# Design review: a helical minibinder against a TfoX C-terminal domain

The target is the TfoX C-terminal domain-containing protein from Deinococcus; the sequence used may be one domain of it. The binder is a 94-residue minibinder.

Target sequence: MSVPDSASVALLLNLGDKSARMLSSVGIHTVGELRAVGPVEAYQRLQVMGERPSLTLLWAMVAGLRGEHWNTLGHKEKLSLQRQLTTE

Starting binder sequence: SRERSQREEDMKQFVAVRRRIAQFERKLRAFKARIADPSLSEEERRRERRRFRRYARFKMLLIRVGLGLVPDSPEGQRLAAEYERIAAEYRAVR

The predicted pose of the binder on its target:
């Protein structure tokens, strides 16, 4: 059962009220907005605004947009995502 | 009303974004001054250039947050111009 793009990010699998409040602080309120910005840039936006998001939040956003639990992400994909965080 | 409330929250966050940008601008000015300091070794100067480039990227990212909060506005137009200026500085500091 997929969550519509108009829904709050709080309703996305793997995310909840705490994650939604953080994302709201950088202008990301809906699933569609998160999809458009992308999980890597969303994470980076939180960092530059002074939040300290966990890497689990990054996994959660990536997997959640696919409708999958965050713990299904493989090791190689996690490394690729971490490299994206440090790439200019 | 919900749409208006969201706009009000976005403006509050925009103020926070501008405050954060100002903090990074102060750091960028300090890094530029250190890069220009003739007493630095080449290794120290290279380190300050890397810090400048890193914080310039942070400022560009903050500007993107702000552009998302105030689209199609005079504030957004000013941010877009600021983005072009910092992007040019980023390219110039090697």
């Amino acid at each position: 059962m997929s969550v519509p793009d108009s829904a709050s990010v709080a309703l996305l699998l793997n995310l909840g009220d705490k994650s939604a409040r953080m994302l709201s602080s950088v202008g990301i309120h809906t699933v569609g907005e998160l999809r458009a910005v992308g999980p890597v840039e969303a994470y980076q936006r939180l960092q530059v605004m002074g939040e300290r998001p966990s890497l689990t939040l990054l996994w959660a956003m990536v997997a959640g947009l696919r409708g999958e639990h965050w713990n299904t992400l493989g090791h190689k994909e996690k490394l690729s995502l971490q490299r994206q965080l440090t790439t200019e | 009303s919900r749409e208006r409330s969201q706009r009000e929250e976005d403006m509050k966050q925009f103020v926070a974004v501008r405050r954060r940008i100002a903090q990074f601008e102060r750091k960028l000015r300090a890094f530029k001054a250190r890069i220009a300091d003739p007493s630095l070794s080449e290794e120290e100067r290279r380190r300050e250039r890397r810090r400048f480039r890193r914080y310039a990227r942070f400022k560009m990212l903050l500007i993107r947050v702000g552009l998302g909060l105030v689209p199609d506005s005079p504030e957004g137009q000013r941010l877009a111009a600021e983005y072009e200026r910092i992007a040019a500085e980023y390219r110039a500091v090697r």

All structures and all outcomes below are computed; nothing here has been measured at the bench.

The starting design lays two helices against the target. On binder helix 1, Q6 hydrogen-bonds to target H29 and rests against it, and D10 also hydrogen-bonds to H29. Further along, Q13 sits against target S25, V17 against M49, and R20 hydrogen-bonds to the backbone of V48.

Binder helix 2 supplies most of the greasy contact. F58, L61 and L62 all meet target V48; L61 also reaches E41 and Q44, and L62 reaches M49. V65 nestles against V26 and R45. Charge frames this patch: binder R57 forms a salt bridge with target E88, and binder R64 forms one with E41 while lying close to the like-charged R45.

Each round below starts from the best design so far, called the reference.

## Round 1: L61Y

The mutation is L61Y, in the middle of binder helix 2. In the reference, L61 packs against target E41, Q44 and V48.

The calculation strongly disfavors the change, and the starting design stays the reference. The model no longer places the binder reliably, so there are no new contacts to read. A plausible reason is size and polarity: tyrosine brings a larger ring and a hydroxyl to a spot that held a compact, purely greasy side chain.

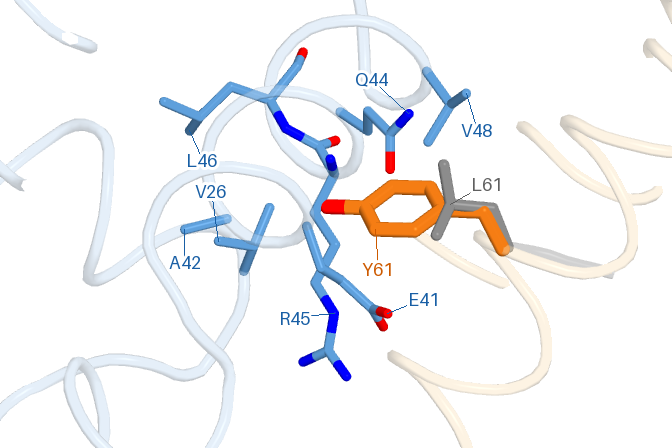
Close-up of L61Y near target E41, Q44, R45 and V48, with the old side chain in gray, the new one in orange and target residues in blue; the variant is laid onto the earlier design's pose. Each close-up shows one of several predicted models, with close polar atoms joined by dashes; the text follows the consensus of the predictions, so the two can differ.

## Round 2: V65L

V65L lengthens a side chain one turn further along helix 2. V65 touches target V26 and R45.

This is a large predicted loss, and the reference is unchanged. L65 keeps both contacts and adds M49, so the local picture looks richer, not poorer. Elsewhere, R57 trades its salt bridge with E88 for a hydrogen bond to the backbone of T87, and R64 moves out of the neighborhood of R45. The extra bulk probably disturbs the surrounding fit, though the contacts alone don't account for so large a drop.

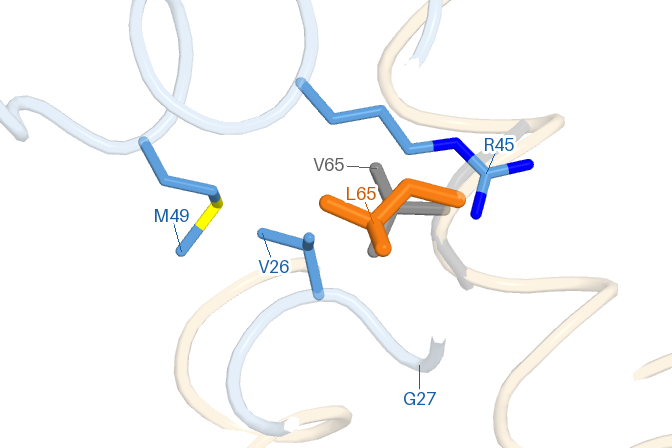
Close-up of V65L with target V26, G27, R45 and M49.

## Round 3: L69V

L69V trims a residue near the end of the helix 2 contact surface. L69 only grazes target G27.

The mutation is predicted to be tolerated, with essentially no change, and it is not carried forward. V69 has no lasting contact with the target, and the contacts that Q6 and D10 made with H29 disappear too. Since the outcome holds steady, the model seems to lean little on any of these contacts in this setting.

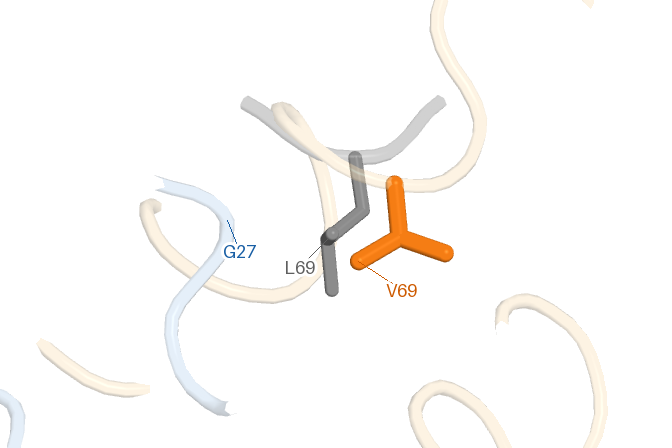
Close-up of L69V with target G27.

## Round 4: F58K

F58K replaces an aromatic ring on helix 2 with a long, positively charged chain. F58 lies against target V48.

The modelled interface improves, and F58K becomes the new reference. K58 still lies along V48, while Q6 switches its hydrogen bond from H29 to S24 and R57 loses its salt bridge with E88. The contact list shows no obvious profit. One possible reading is that lysine's greasy stem is enough for V48, while its charged end is more at ease near water than an exposed ring would be.

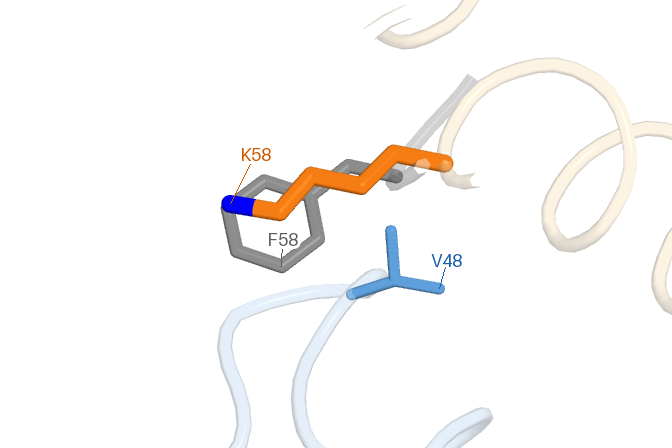
Close-up of F58K with target V48.

## Round 5: F24M + R54Q + K58M + L61F

Four mutations arrive together. In the reference, F24 on helix 1 skims target V48, R54 on helix 2 has no steady contact, K58 rests on V48, and L61 covers E41, Q44, R45 and V48.

Together they are predicted to be severely damaging, and the F58K design remains the reference. The binder shifts its position on the target. M24 now meets V48, Q54 hydrogen-bonds to the backbone of Q84, M58 spreads over E41, Q44, R45 and V48, and F61 touches V26, R45, V48 and M49. R57 pairs with E41, but Q13 leaves S25, V17 leaves M49, and Q6 drops its hydrogen bond to S24. The loss of the helix 1 contacts may contribute; which mutation is responsible can't be told.

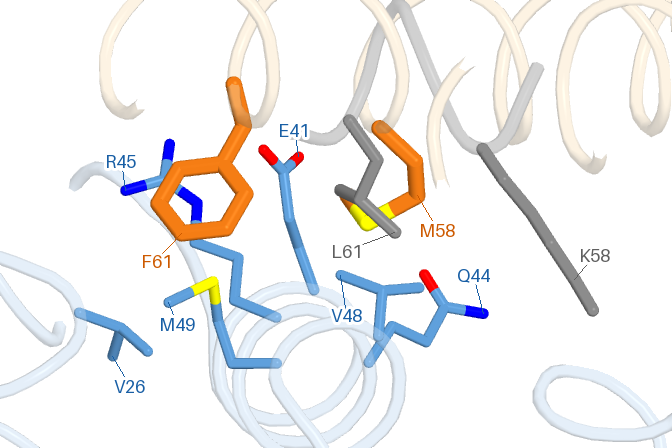
Close-up of L61F and K58M with target V26, E41, Q44, R45, V48 and M49.

## Round 6: V65L

V65L is tried again, now with K58 in place. In this reference, V65 already touches V26, R45 and M49.

Again the calculation disfavors it by a wide margin, and the reference stands. L65 touches the same three target residues as valine did. Around it, Q6 loses its hydrogen bond to S24, L69 comes away from G27, and R64 no longer sits near R45. The repeat supports the earlier inference that the pocket around position 65 has little room for a longer side chain.

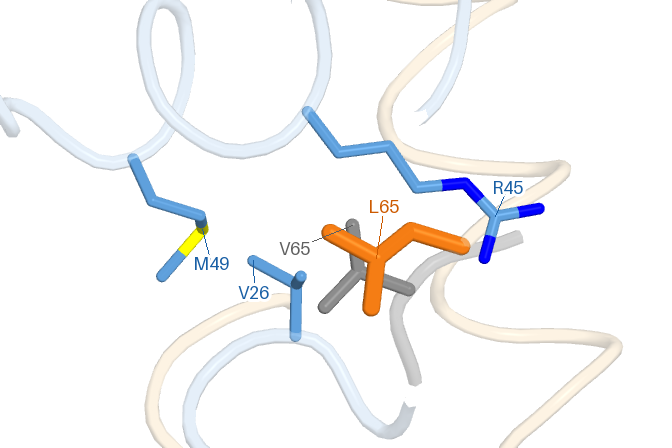
Close-up of V65L in the K58 background, with target V26, R45 and M49.

## Round 7: D10Y

D10Y exchanges a small acidic residue on helix 1 for a large aromatic one. D10 makes only slight contact with target S24 and H29.

The variant underperforms in silico, a plain loss rather than a collapse, and the reference is kept. Y10 does settle against H29, but Q6 gives up its hydrogen bond to S24 and L69 its contact with G27. The bulkier ring may gain its own contact at the expense of its neighbors.

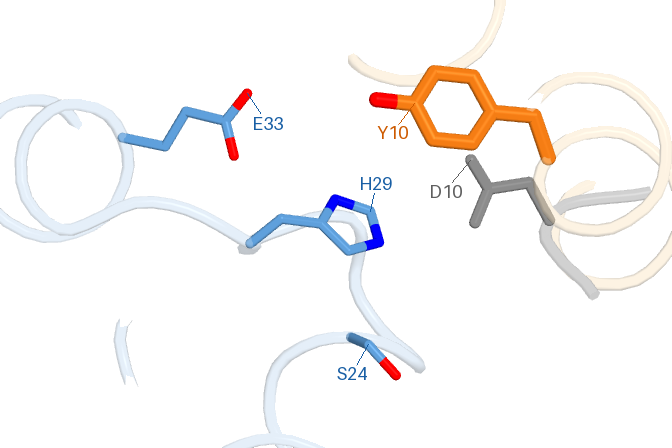
Close-up of D10Y with target S24, H29 and E33.

## Round 8: V17A

V17A shortens a side chain at the center of helix 1's contact surface. V17 packs against target M49.

The mutation is predicted to be advantageous, and the reference now carries F58K and V17A. A17 still touches M49, while Q6 loses its hydrogen bond to S24 and K58 its contact with V48. The listed contacts therefore don't explain the gain. A smaller residue may simply let helix 1 sit more comfortably beside the bulky methionine.

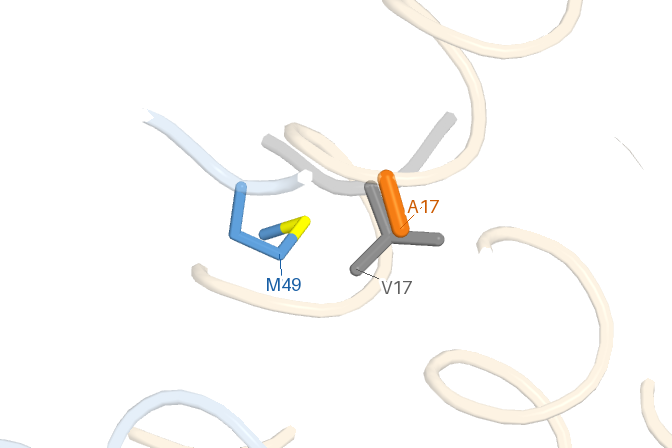
Close-up of V17A with target M49.

## Round 9: Y90R

Y90R falls on binder helix 3, away from the interface. Y90 has no steady contact with the target.

Even so, a large predicted loss follows, and the reference is unchanged. R90 does not touch the target either. R57 gains a hydrogen bond to the backbone of L85 and K58 returns to V48, but helix 1 loses three contacts: Q13 with S25, A17 with M49, and R20 with the backbone of M49. Y90 may matter to the binder's own fold, where an aromatic side chain and a charged one behave very differently, but the interface contacts can't confirm that.

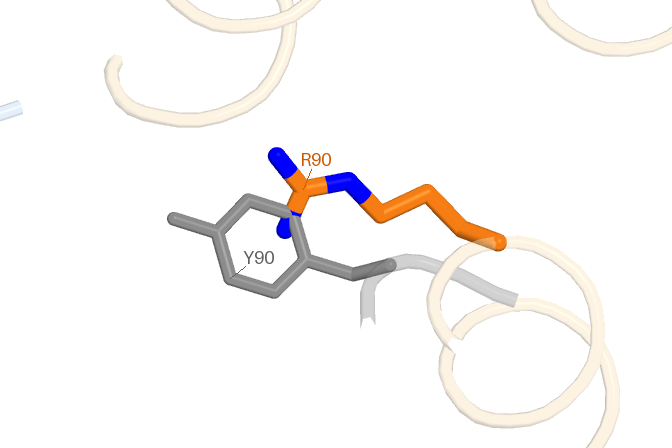
Close-up of Y90R, with the old binder laid onto the new pose and no target residue close enough to be drawn.

## Round 10: L69K

L69K puts a positive charge at the position trimmed in round 3. In the current reference, L69 packs against target V26 and G27.

The modelled interface deteriorates sharply, and the mutation is dropped. K69 hydrogen-bonds to the backbone of S24, while K58 regains V48 and L61 gains E41. These additions evidently don't compensate. The likely cost is a charged side chain where a greasy one had been covering V26, which also fits the harmless change to valine seen earlier.

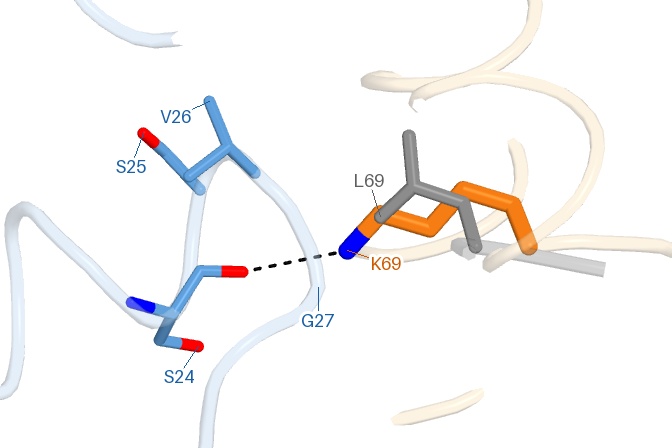
Close-up of L69K with target S24, S25, V26 and G27.

## Round 11: R64Y

R64Y removes a charge from helix 2. R64 forms a salt bridge with target E41 and lies near the like-charged R45.

The calculation disfavors it heavily, and the reference stays put. Y64 lies against R45, K58 touches V48 and L62 reaches M49, but the pairing with E41 is gone. Losing that opposite-charge partner is the simplest explanation, and it apparently outweighs any relief from the repulsion near R45.

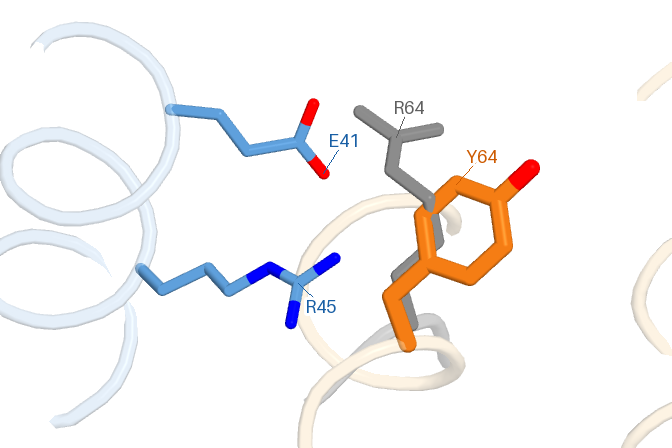
Close-up of R64Y with target E41 and R45.

## Round 12: R57Y + L62F + V65A + G68E

Four helix 2 positions change at once. R57 packs against E88, forms a salt bridge with it and hydrogen-bonds to its backbone. L62 sits on V48, V65 touches V26, R45 and M49, and G68 just brushes G27.

The combination is predicted to be severely damaging, and none of it is kept. The model can't settle on a dependable placement, so no new contacts can be described. The set removes a charge that faces E88 and alters two greasy contacts, but the loss can't be divided among the four.

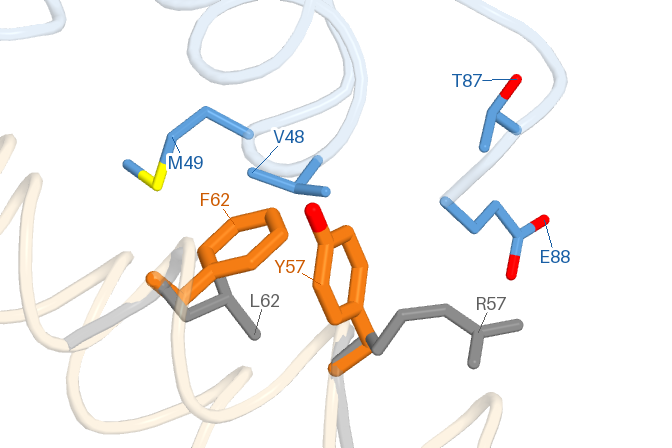
Close-up of R57Y and L62F with target V48, M49, T87 and E88, the variant laid onto the earlier design's pose.

## Round 13: Q6N

Q6N shortens a polar side chain near the start of helix 1. Q6 both hydrogen-bonds to target H29 and rests against it.

The prediction barely moves, and the reference is retained. N6 still rests against H29 but without the hydrogen bond. That bond therefore seems to add little, in keeping with how readily it comes and goes in other rounds.

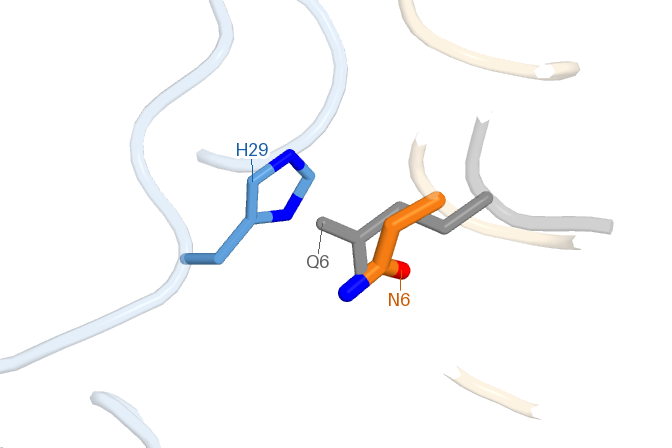
Close-up of Q6N with target H29.

## Round 14: R54M

R54M replaces a charged residue at the edge of the helix 2 contact surface. R54 comes only marginally close to target E88.

This mutation is predicted to be neutral, and it is not adopted. M54 has no steady contact with the target, while K58 again lies on V48. With so little contact to begin with, there was probably little to lose.

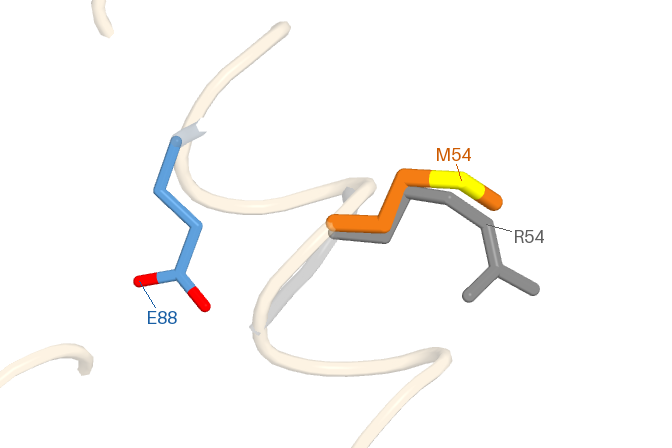
Close-up of R54M with target E88.

## Round 15: L61W

L61W places the largest aromatic side chain at the center of helix 2. L61 now packs against target Q44, R45 and V48.

A large predicted loss results, and the reference holds. As with tyrosine here, the model finds no trustworthy placement, so the new contacts can't be judged. Excess bulk is the likely problem, since tryptophan is much larger than leucine.

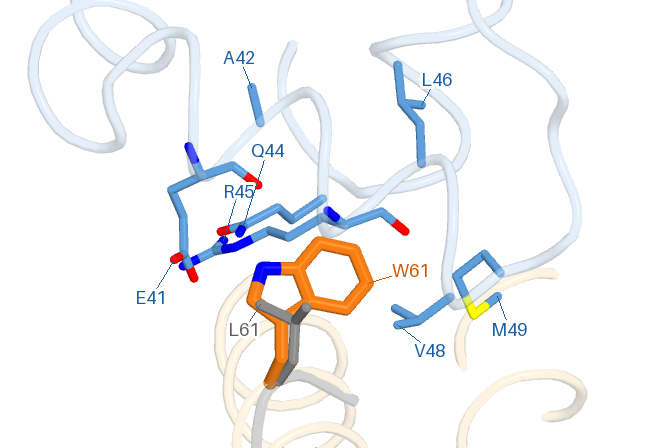
Close-up of L61W with target E41, Q44, R45, V48 and M49, the variant laid onto the earlier design's pose.

## Round 16: Q13H + E25Q + L61I + L67I

Two mutations fall on helix 1 and two on helix 2. Q13 sits against target S25 and L61 against Q44, R45 and V48, while E25 and L67 have no steady target contact.

The combination outperforms the reference in silico, and all four mutations are carried forward. H13 keeps S25 and adds a hydrogen bond to the backbone of S24. I61 holds the same three residues as leucine did, Q25 and I67 remain clear of the target, and K58 regains V48. The new polar contact from H13 may help, but the gain belongs to the group, because no mutation was tested alone.

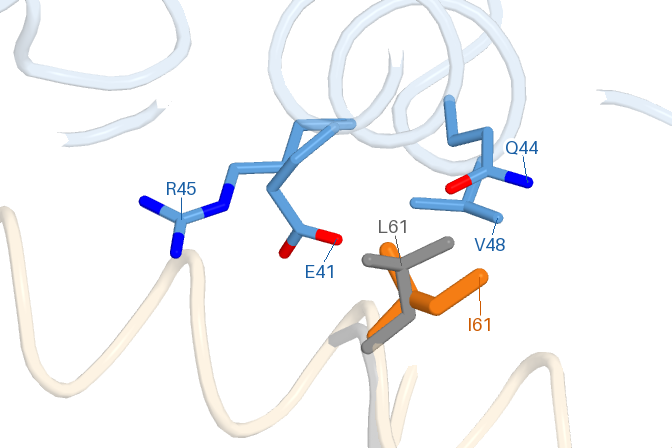
Close-up of L61I with target E41, Q44, R45 and V48.

## The resulting design

The best design combines V17A, F58K, Q13H, E25Q, L61I and L67I. It is predicted to be far better than the starting design, with a confidently modelled interface.

Final binder sequence: SRERSQREEDMKHFVAARRRIAQFQRKLRAFKARIADPSLSEEERRRERRRFRRYARKKMILIRVGIGLVPDSPEGQRLAAEYERIAAEYRAVR

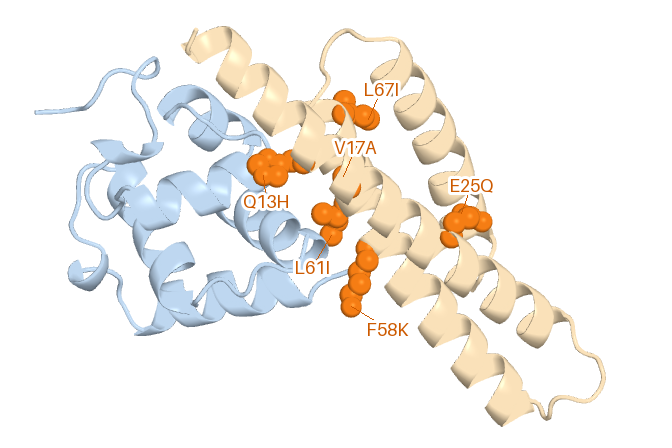
The whole final complex, with the target in pale blue, the binder in pale orange and the side chains that differ from the start shown as orange spheres.

## What this target wants from a binder

The predictions favor a compact, greasy strip on binder helix 2, laid over target V26, R45, V48 and M49. At position 61, keep a branched aliphatic residue: leucine works and isoleucine is accepted within a winning group, while tyrosine and tryptophan are each predicted to be very costly. Phenylalanine appeared only in a losing group. At position 65, keep valine; leucine fails twice, and alanine was seen only in a failed combination. Position 69 tolerates leucine or valine but not lysine.

Around that strip, charge should match the target. R64 opposite E41 looks important, and R57 facing E88 is sensible to keep, though its replacement was never tested alone. Lysine at position 58 is preferred to phenylalanine beside V48.

On helix 1, the predictions favor a small residue at position 17 against M49 and disfavor a bulky aromatic at position 10. Histidine at position 13 is promising but unproven by itself. Positions 6 and 54 accept the single changes tried, so they are reasonable places to vary.

Finally, a residue that never touches the target is not automatically free to change: Y90 on helix 3 looks worth preserving. Nor is a longer contact list a reliable guide, since several variants gained contacts and were still predicted to bind worse.